# Shaping a minibinder against a sigma factor domain protein

The target is an Actinomycetota protein containing an RNA polymerase sigma factor 70 region 4 type 2 domain.

Target sequence: MTKRTAHAELVGRVGADEADRLTQMFLEDLMTKREAAAELGMSLSVFEYRLSQGDTKHARLMSESVKPHGQPRWVVVREPIPGRPQTAREALGELFGPEEADRLVGLFLSELMLADEAAAIVGMPAKTLRADMYKGVVPYSRKLEPAAHKSPWVVLPDALPAIKKKREGR

The starting minibinder, 81 residues long: MKLKEKYEMEELPNGVRKYRYGDLVVVLSKDDDGEYNLLIMDNDNIDENAKSVSKGKLEEVDLSKEQYEFAQEIVDEVLKE

Structure prediction before any mutation:
């Protein structure tokens, strides 16, 4: 059968409310390459070179090419920085130790979908799903760059049942 | 100066290219907006003195003559693509 999601694993370990809190923290830790470079105090060129050398722990190339000339989009998980709010990785580390925290963050990241991917799985128009995401009625989703006019939306697979139910009820 | 027959190029993961001519290194990458950017350095040392610049803006960065000529050759070659 399908493997359990990171959220589902957490529900079994710490209950639904704490799993939701940690999942929200993970979503809030997601950044673009440009944002990640800025937080680390390095130029984008330096960040991209380090990424090419395997020096970045939790970064993933999202499979998105909705236009002939569209560029692939990276998602980077915020690294802990002293003096900043607690990251999901730090919270998970307190609960389960650093190795398990790294595994769970990696699992969350590997499961992450672009809105267009989720829409295709459910069989609905991507524009319709993004409108629902903008309205805040899709769980476990967010706009990757909230301040940008043009930004991908991301969602975890745990939202798919709710998305499918909403589609079928119309 | 025509360096392209005399320099090395290595393709790195994620579409990054590393060009080398002796001690001169230029790392070419493409950002999320599709813009090419160059990381210009001596040898493989990423230090405080490595220079980052968008293609077409090389004159905005304090480069040696040799760094500028090499970086400009890479830019010119990329523009043919």
């Amino acid at each position: 059968m399908t493997k359990r999601t990171a959220h589902a694993e957490l529900v079994g370990r710490v209950g639904a409310d704490e799993a939701d809190r940690l999942t929200q923290m993970f979503l809030e830790d997601l950044m673009t390459k440009r944002e990640a470079a800025a937080e680390l105090g390095m130029s984008l060129s330096v960040f991209e070179y380090r990424l090419s050398q395997g020096d970045t722990k939790h970064a993933r190339l999202m499979s998105e090419s909705v236009k002939p000339h569209g560029q692939p989009r990276w998602v980077v998980v915020r690294e802990p920085i002293p003096g900043r709010p607690q990251t999901a990785r730090e919270a998970l580390g307190e609960l389960f130790g650093p190795e398990e925290a790294d595994r769970l963050v990696g699992l969350f990241l590997s499961e992450l979908m672009l809105a267009d991917e989720a829409a295709a799985i459910v069989g609905m128009p991507a524009k319709t799903l993004r409108a629902d995401m903008y309205k805040g009625v899709v769980p476990y989703s967010r706009k990757l760059e909230p301040a940008a006019h043009k930004s991908p939306w991301v969602v975890l697979p745990d939202a798919l049942p709710a998305i499918k139910k909403k589609r079928e009820g119309r | 100066m025509k360096l392209k027959e005399k320099y090395e190029m290595e393709e790195l993961p994620n579409g990054v290219r590393k060009y080398r001519y002796g001690d001169l290194v230029v790392v070419l990458s493409k950002d999320d907006d599709g813009e090419y950017n160059l990381l210009i350095m001596d040898n493989d040392n990423i230090d405080e003195n490595a220079k980052s610049v968008s293609k077409g803006k090389l004159e905005e960065v304090d480069l040696s003559k040799e760094q500028y000529e090499f970086a400009q050759e890479i830019v010119d070659e990329v523009l043919k693509e």

The site includes a helical stretch of the target from L44 to S52, with target K33, R34, S43, T56, L61 and Q71 to W74 nearby. The binder meets it with strands and loops. All structures and binding effects here are model predictions, not experimental findings.

Each variant makes replacements in the reference, the best binder so far. They carry forward only if that variant becomes the new reference.

## The sheet and its flanking loops

Problem: Binder M41 rests against target Y49, and binder S52 hydrogen-bonds to target S43. In which direction do M41L and S52P push binding?

Solution: Downward, in the prediction. Leucine still meets target Y49, but proline only grazes target S43 and S45. Losing the serine's hydrogen bond may be the cost, though the two replacements are not tested separately.

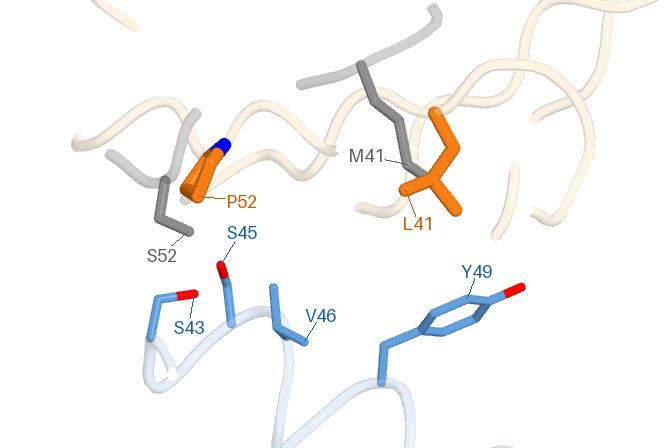
S52P and M41L beside target S43, S45, V46 and Y49, with old side chains gray, new ones orange and target residues blue. Here and below, any dashes link polar atoms that lie close in one sampled model; a bond that most other predictions lack is treated as absent in the text.

Problem: Binder K18 hydrogen-bonds to target Y49, and binder D32 forms a salt bridge with target K33. Is binding impaired by K18V and D32L?

Solution: Yes, predicted binding is severely impaired. The model cannot place this variant reliably, so its contacts are unknown. Neither hydrocarbon side chain can reproduce the original polar interaction, which may explain the loss.

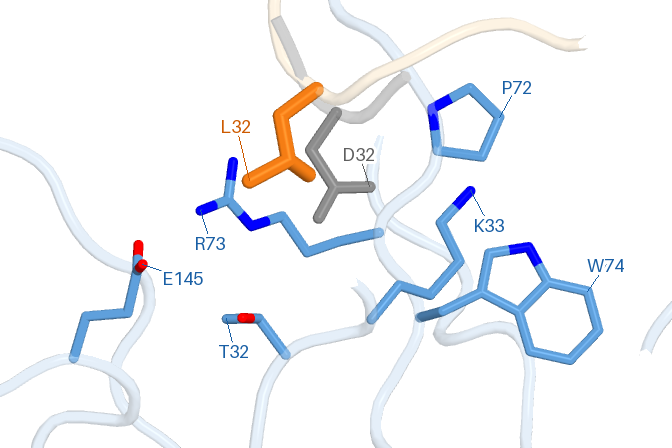
D32L, overlaid on the reference pose, near target K33, P72 and R73.

Problem: Binder S29 lies against target E48, while binder D33 has no steady partner. Evaluate S29Y with D33E: better binder, worse binder, or equivalent?

Solution: A much worse binder by prediction, with no dependable bound arrangement. Tyrosine may be too bulky for the space that serine occupies against the target helix.

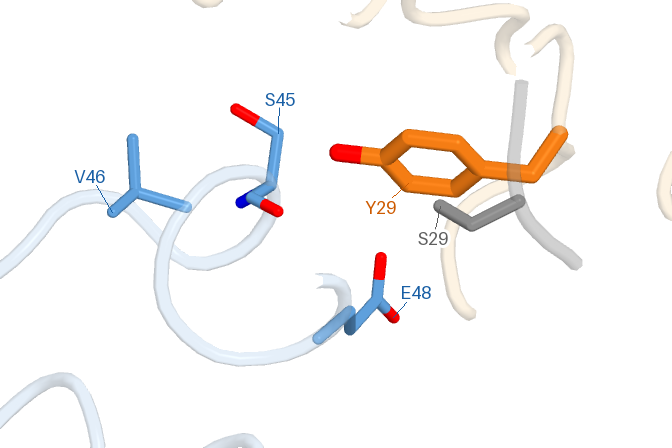
S29Y beside target S45, V46 and E48.

Problem: Binder N14 touches target W74, and binder I46 touches target V46 and Y49. Would you expect N14K and I46P to destabilise the complex?

Solution: Yes, the complex is predicted to be greatly destabilised, and its geometry is uncertain. Proline could distort its loop, and lysine may be a poor match for the largely nonpolar patch around target W74.

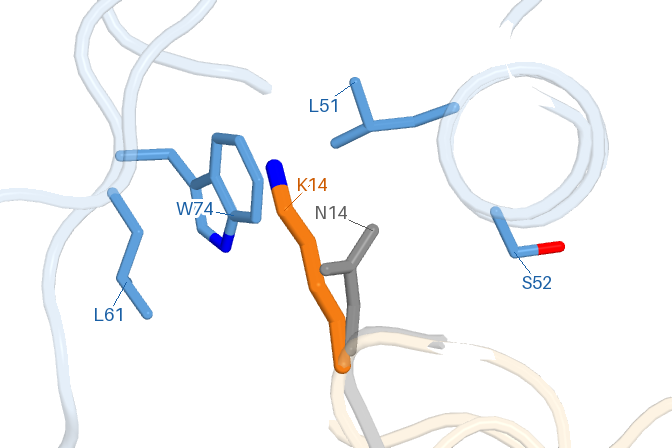
N14K, overlaid on the reference pose, near target L51, L61 and W74.

Problem: Binder K18 donates a hydrogen bond to target Y49, while binder I46 leans on that ring and on target V46. What are K18L and I46V likely to do to binding?

Solution: Likely diminish it sharply, according to the model, which finds no convincing placement. Both variants lacking binder K18 fare badly, suggesting that its hydrogen bond matters, although each carries another replacement.

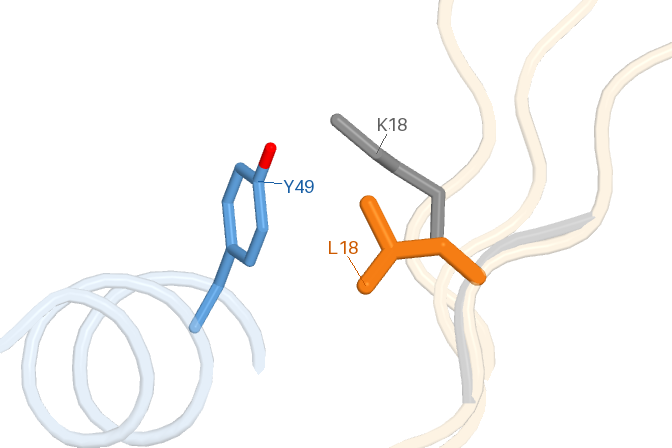
K18L, overlaid on the reference pose, beside target Y49.

## Around the first hairpin

Problem: Binder N14 sits against target W74, and binder D31 pairs with the charge of target R34. In which direction do N14L and D31Y push binding?

Solution: Steeply downward, as computed, leaving no trustworthy structure to inspect. Removing the salt bridge is a plausible cause, so this variant says little about leucine at binder position 14.

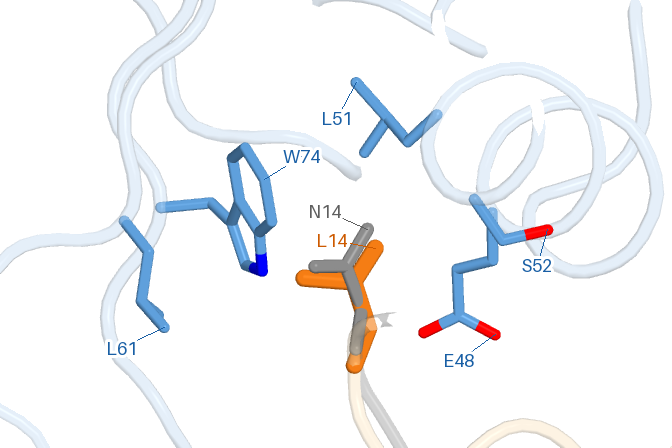
N14L among target L51, S52, L61 and W74.

Problem: Binder P13 touches target S52, and its neighbour N14 touches target W74. Is binding impaired by P13K and N14Y?

Solution: Not at all; predicted binding is enhanced, and this variant becomes the reference. Binder K13 keeps the contact with target S52, which binder L12 now shares. Binder Y14 reaches from its loop across target L51, T56, L61 and W74. A broad aromatic ring plausibly covers this patch better than a small amide, though P13K may contribute too.

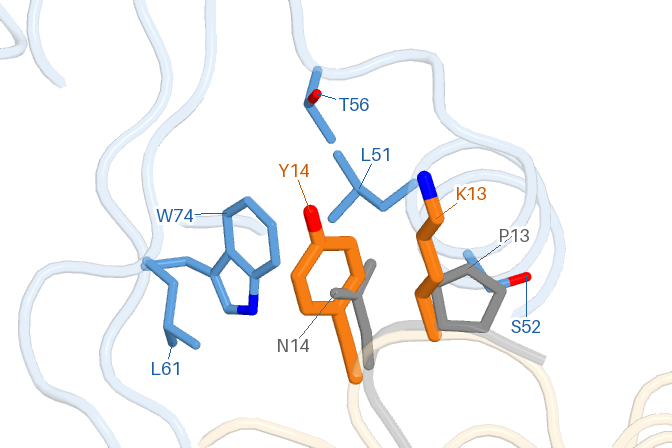
N14Y and P13K with target L51, S52, T56, L61 and W74.

Problem: Binder V16, on the second strand, meets target S52, while binder loop residue D23 has no steady target contact. Evaluate V16T with D23E: better binder, worse binder, or equivalent?

Solution: A better binder in the model, so both replacements join the reference. Threonine still meets target S52, and the glutamate finds no partner. A backbone-to-backbone hydrogen bond appears between binder K13 and target S52. Threonine keeps valine's strand-friendly branching and may suit a polar neighbour better, but its effect is not isolated.

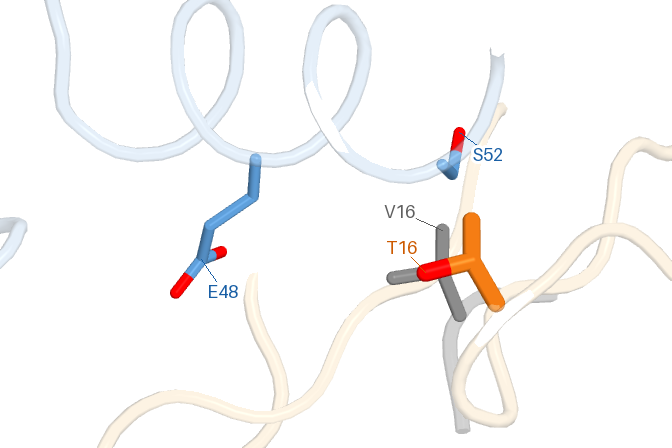
V16T beside target E48 and S52.

Problem: Binder L12, on the first strand, lies across target Y49 and S52, and binder T16 also touches that serine. Would you expect L12A and T16I to destabilise the complex?

Solution: Yes, strong destabilisation is predicted. Isoleucine retains its contact, but alanine makes no steady one, and binder K13 loses its hold on target S52, including the backbone bond. A new hydrogen bond from binder E11 to target Q53 does not compensate. Leucine's bulk probably helps seat this strand.

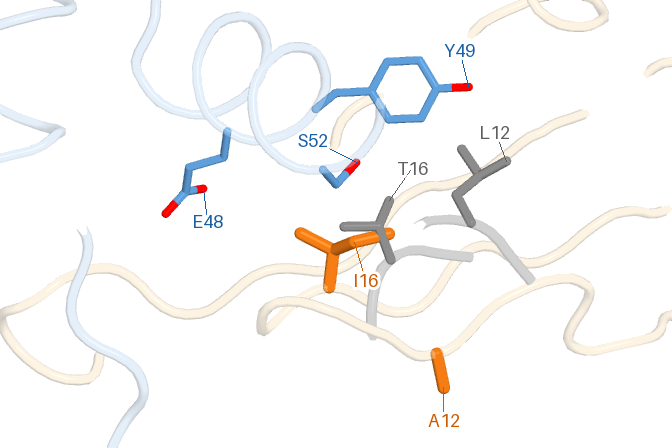
T16I and L12A near target E48, Y49 and S52.

## The helix face and the basic rim

Problem: In this reference, binder D33 forms a salt bridge with target R34. Binder L39, on the fourth strand, nestles among target S45, V46 and Y49. What are D33I and L39Y likely to do to binding?

Solution: They are predicted to diminish it greatly, and no reliable docking emerges. Tyrosine may crowd the helix face, while isoleucine gives up a charge pair.

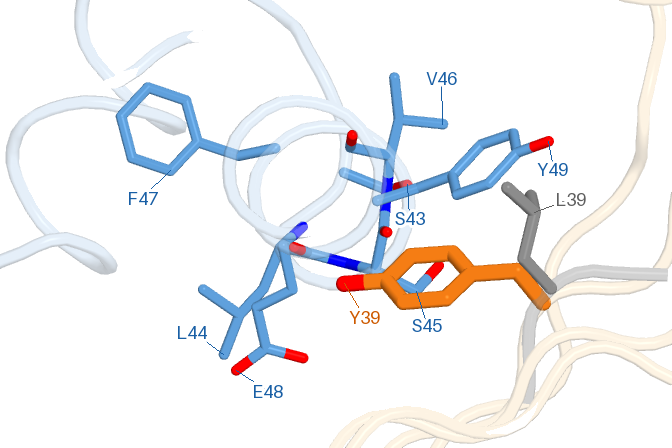
L39Y, overlaid on the reference pose, against target S45, V46 and Y49.

Problem: Binder S29 now hydrogen-bonds to target E48, and binder D32 pairs with target K33. In which direction do S29N and D32Y push binding?

Solution: Far downward, by prediction. Asparagine touches target E48 without the hydrogen bond, and tyrosine lies against target Q71 and P72. The salt bridge to target K33 disappears, as do those from binder D31 and D33 to target R34. The new packing seems a poor trade for these polar interactions.

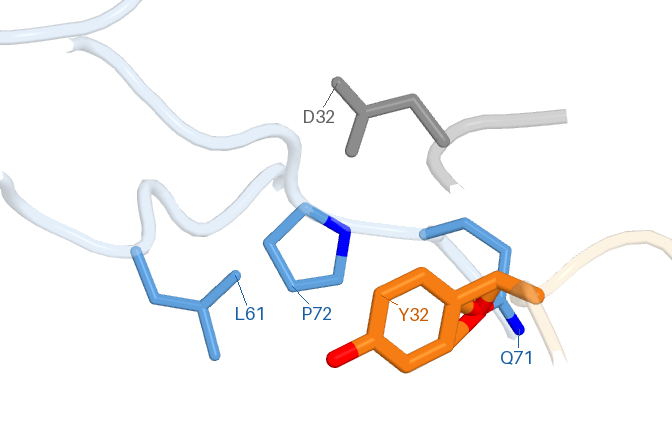
D32Y near target L61, Q71 and P72, with the old binder overlaid on the new pose.

Problem: Binder loop residue I46 contacts target V46 and Y49, while L79, in the binder's helix, has no steady target contact. Is binding impaired by I46L and L79K?

Solution: Not at all; modelled binding is enhanced, and this variant is the new reference. Binder L46 touches only target V46, binder L39 loses target S45, and binder D32 gains contact with target R73. These shifts do not clearly explain the improvement.

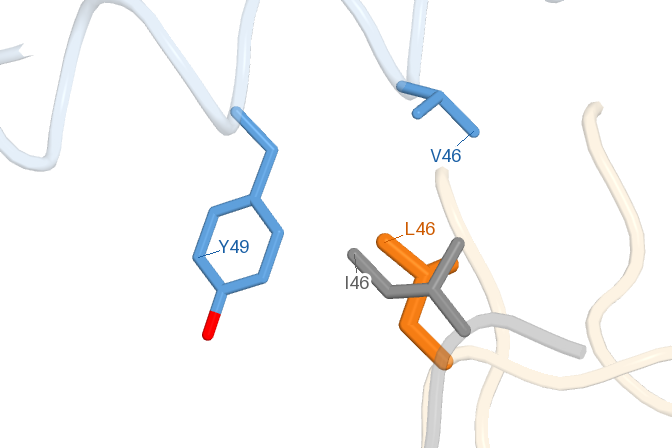
I46L beside target V46 and Y49.

## The edges of the interface

Problem: Binder L12 rests on target Y49 and S52, and binder D32 lies against target K33 and R73. Evaluate L12M with D32E: better binder, worse binder, or equivalent?

Solution: A worse binder, as computed. Methionine keeps leucine's partners. Glutamate keeps target K33, leaves target R73 and forms a salt bridge with target R34. More flexible side chains may cost more to hold in place, so an added salt bridge need not bring a net gain.

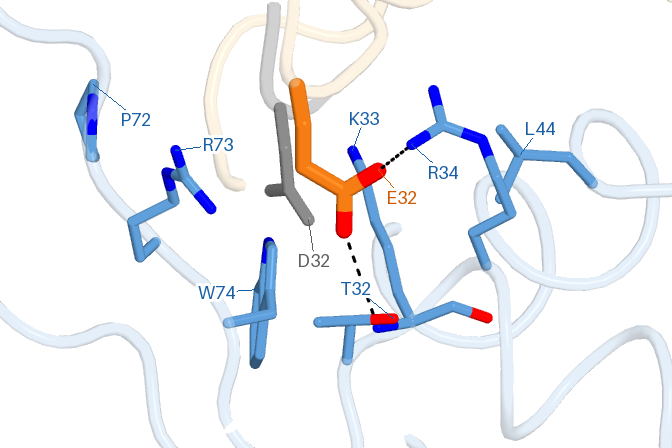
D32E among target K33, R34, L44 and R73.

Problem: Binder Y14 covers target L51, T56 and W74, and binder L46 meets target V46. Would you expect Y14R and L46Q to destabilise the complex?

Solution: Yes, the model predicts severe destabilisation and settles on no clear binding mode. Both replacements bring more polar groups to largely nonpolar surfaces, where shedding water is probably poorly repaid.

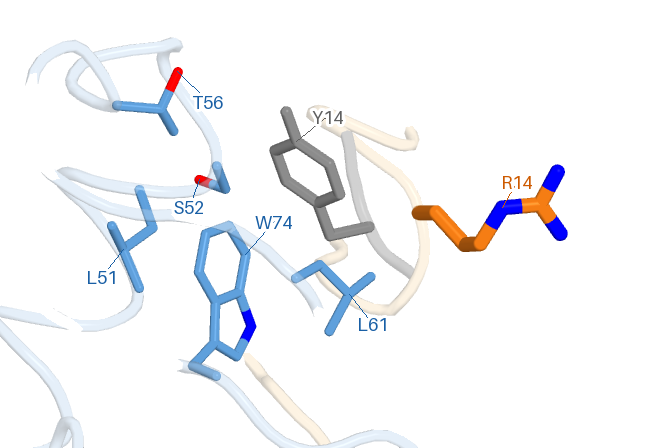
Y14R, overlaid on the reference pose, near target L51, T56 and W74.

Problem: Binder T16 touches target S52, and binder D32 touches target K33 and R73. What are T16V and D32E likely to do to binding?

Solution: Likely diminish it, the model suggests. Valine keeps the serine contact, and glutamate again exchanges target R73 for a salt bridge with target R34. The repeated decline casts suspicion on D32E, though losing threonine's hydroxyl may also count.

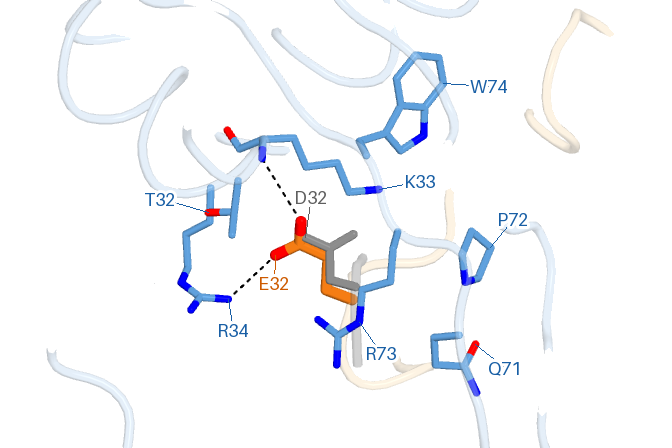
D32E with target K33, R34, Q71 and R73.

Problem: Binder L12 contacts target Y49 and S52, and binder K13 lies against that serine, bonding backbone to backbone. In which direction do L12A and K13E push binding?

Solution: Sharply downward, in the prediction. Alanine only brushes target S52, glutamate has no steady contact, and binder Y14 slips off target L51 and T56. As with the earlier L12A variant, shortening the leucine appears to loosen its neighbours, and the charge reversal may add to the damage.

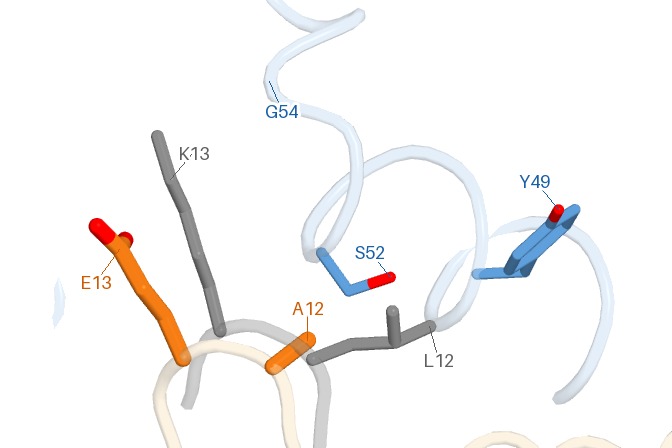
L12A and K13E near target Y49, S52 and G54.

Problem: Binder D31 now only skims target K33, L44 and E48, while binder M41 rests against target Y49. Is binding impaired by D31E and M41I?

Solution: Yes, computed binding is heavily impaired, with no credible placement. Branched isoleucine may fit the ring poorly, or the longer acid may come too near target E48. The contacts cannot settle which.

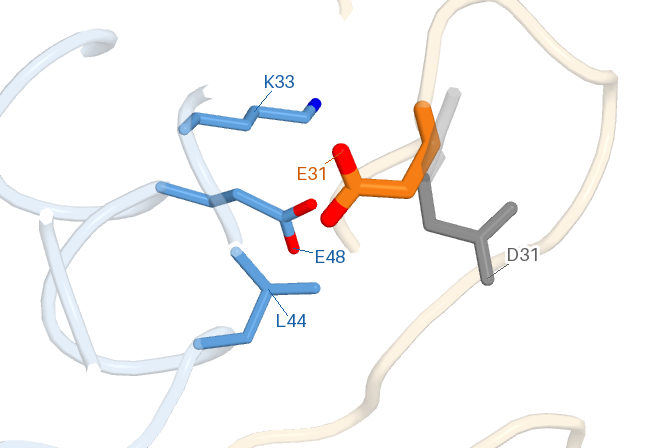
D31E, overlaid on the reference pose, near target K33, L44 and E48.

Problem: Binder L12 sits on target Y49 and S52, and binder D33 now makes only glancing contact with target R34. Evaluate L12E with D33H: better binder, worse binder, or equivalent?

Solution: A far worse binder, by prediction. Glutamate makes no steady contact, and histidine merely grazes target R34, Q71 and E145. Binder Y14 loses target L51 and T56, and binder D32 loses target R73. The resemblance to the L12A variants suggests that the missing hydrophobic contact is a main cause.

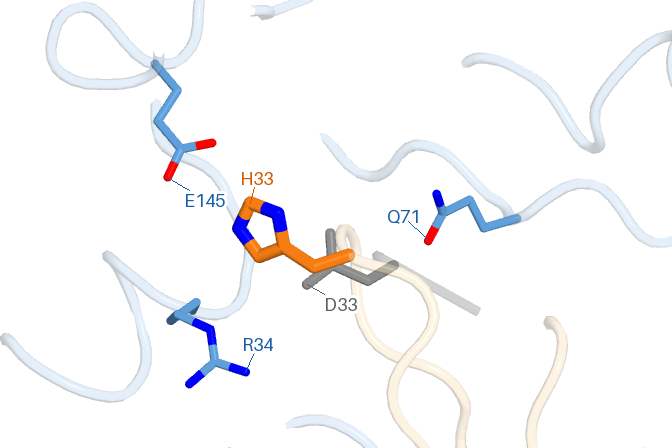
D33H near target R34, Q71 and E145.

## The whole interface

The best design carries P13K, N14Y, V16T, D23E, I46L and L79K. It is predicted to bind far better than the starting design, and its interface is modelled with confidence.

Its sequence: MKLKEKYEMEELKYGTRKYRYGELVVVLSKDDDGEYNLLIMDNDNLDENAKSVSKGKLEEVDLSKEQYEFAQEIVDEVKKE

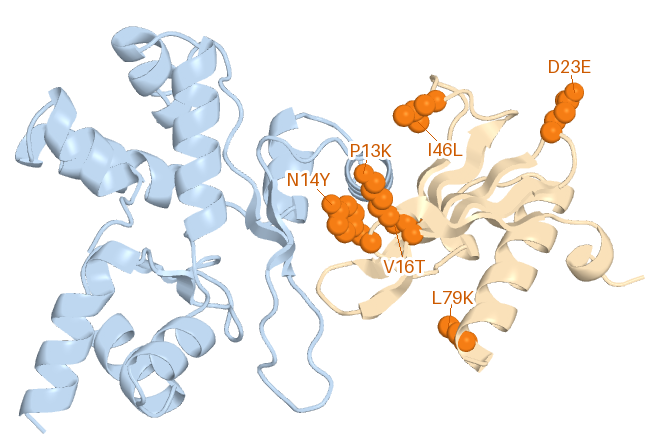
The final complex, with the target pale blue, the binder pale orange and side chains that differ from the start as orange spheres.

What does this target want? Because replacements come in pairs, the preference at each position is an inference. The predictions favor hydrophobic cover for target V46 and Y49, supplied by binder L12, V27, L39, M41 and L46, with binder K18 hydrogen-bonding to the tyrosine. At the hairpin, they favor an aromatic ring at binder position 14 over target L51, T56 and W74, with binder T16 and the backbone of binder K13 against target S52.

Around this core, the predictions favor short polar side chains: binder S29 and N37 bonding to target E48, binder S52 bonding to target S43 and S45, and binder D32 beside target K33 and R73.

On the binder, they argue against shrinking or charging position 12, placing a positive charge at 14, making 18 nonpolar, enlarging 29 or 39, swapping out the aspartate at 32, and putting proline at 46 or 52.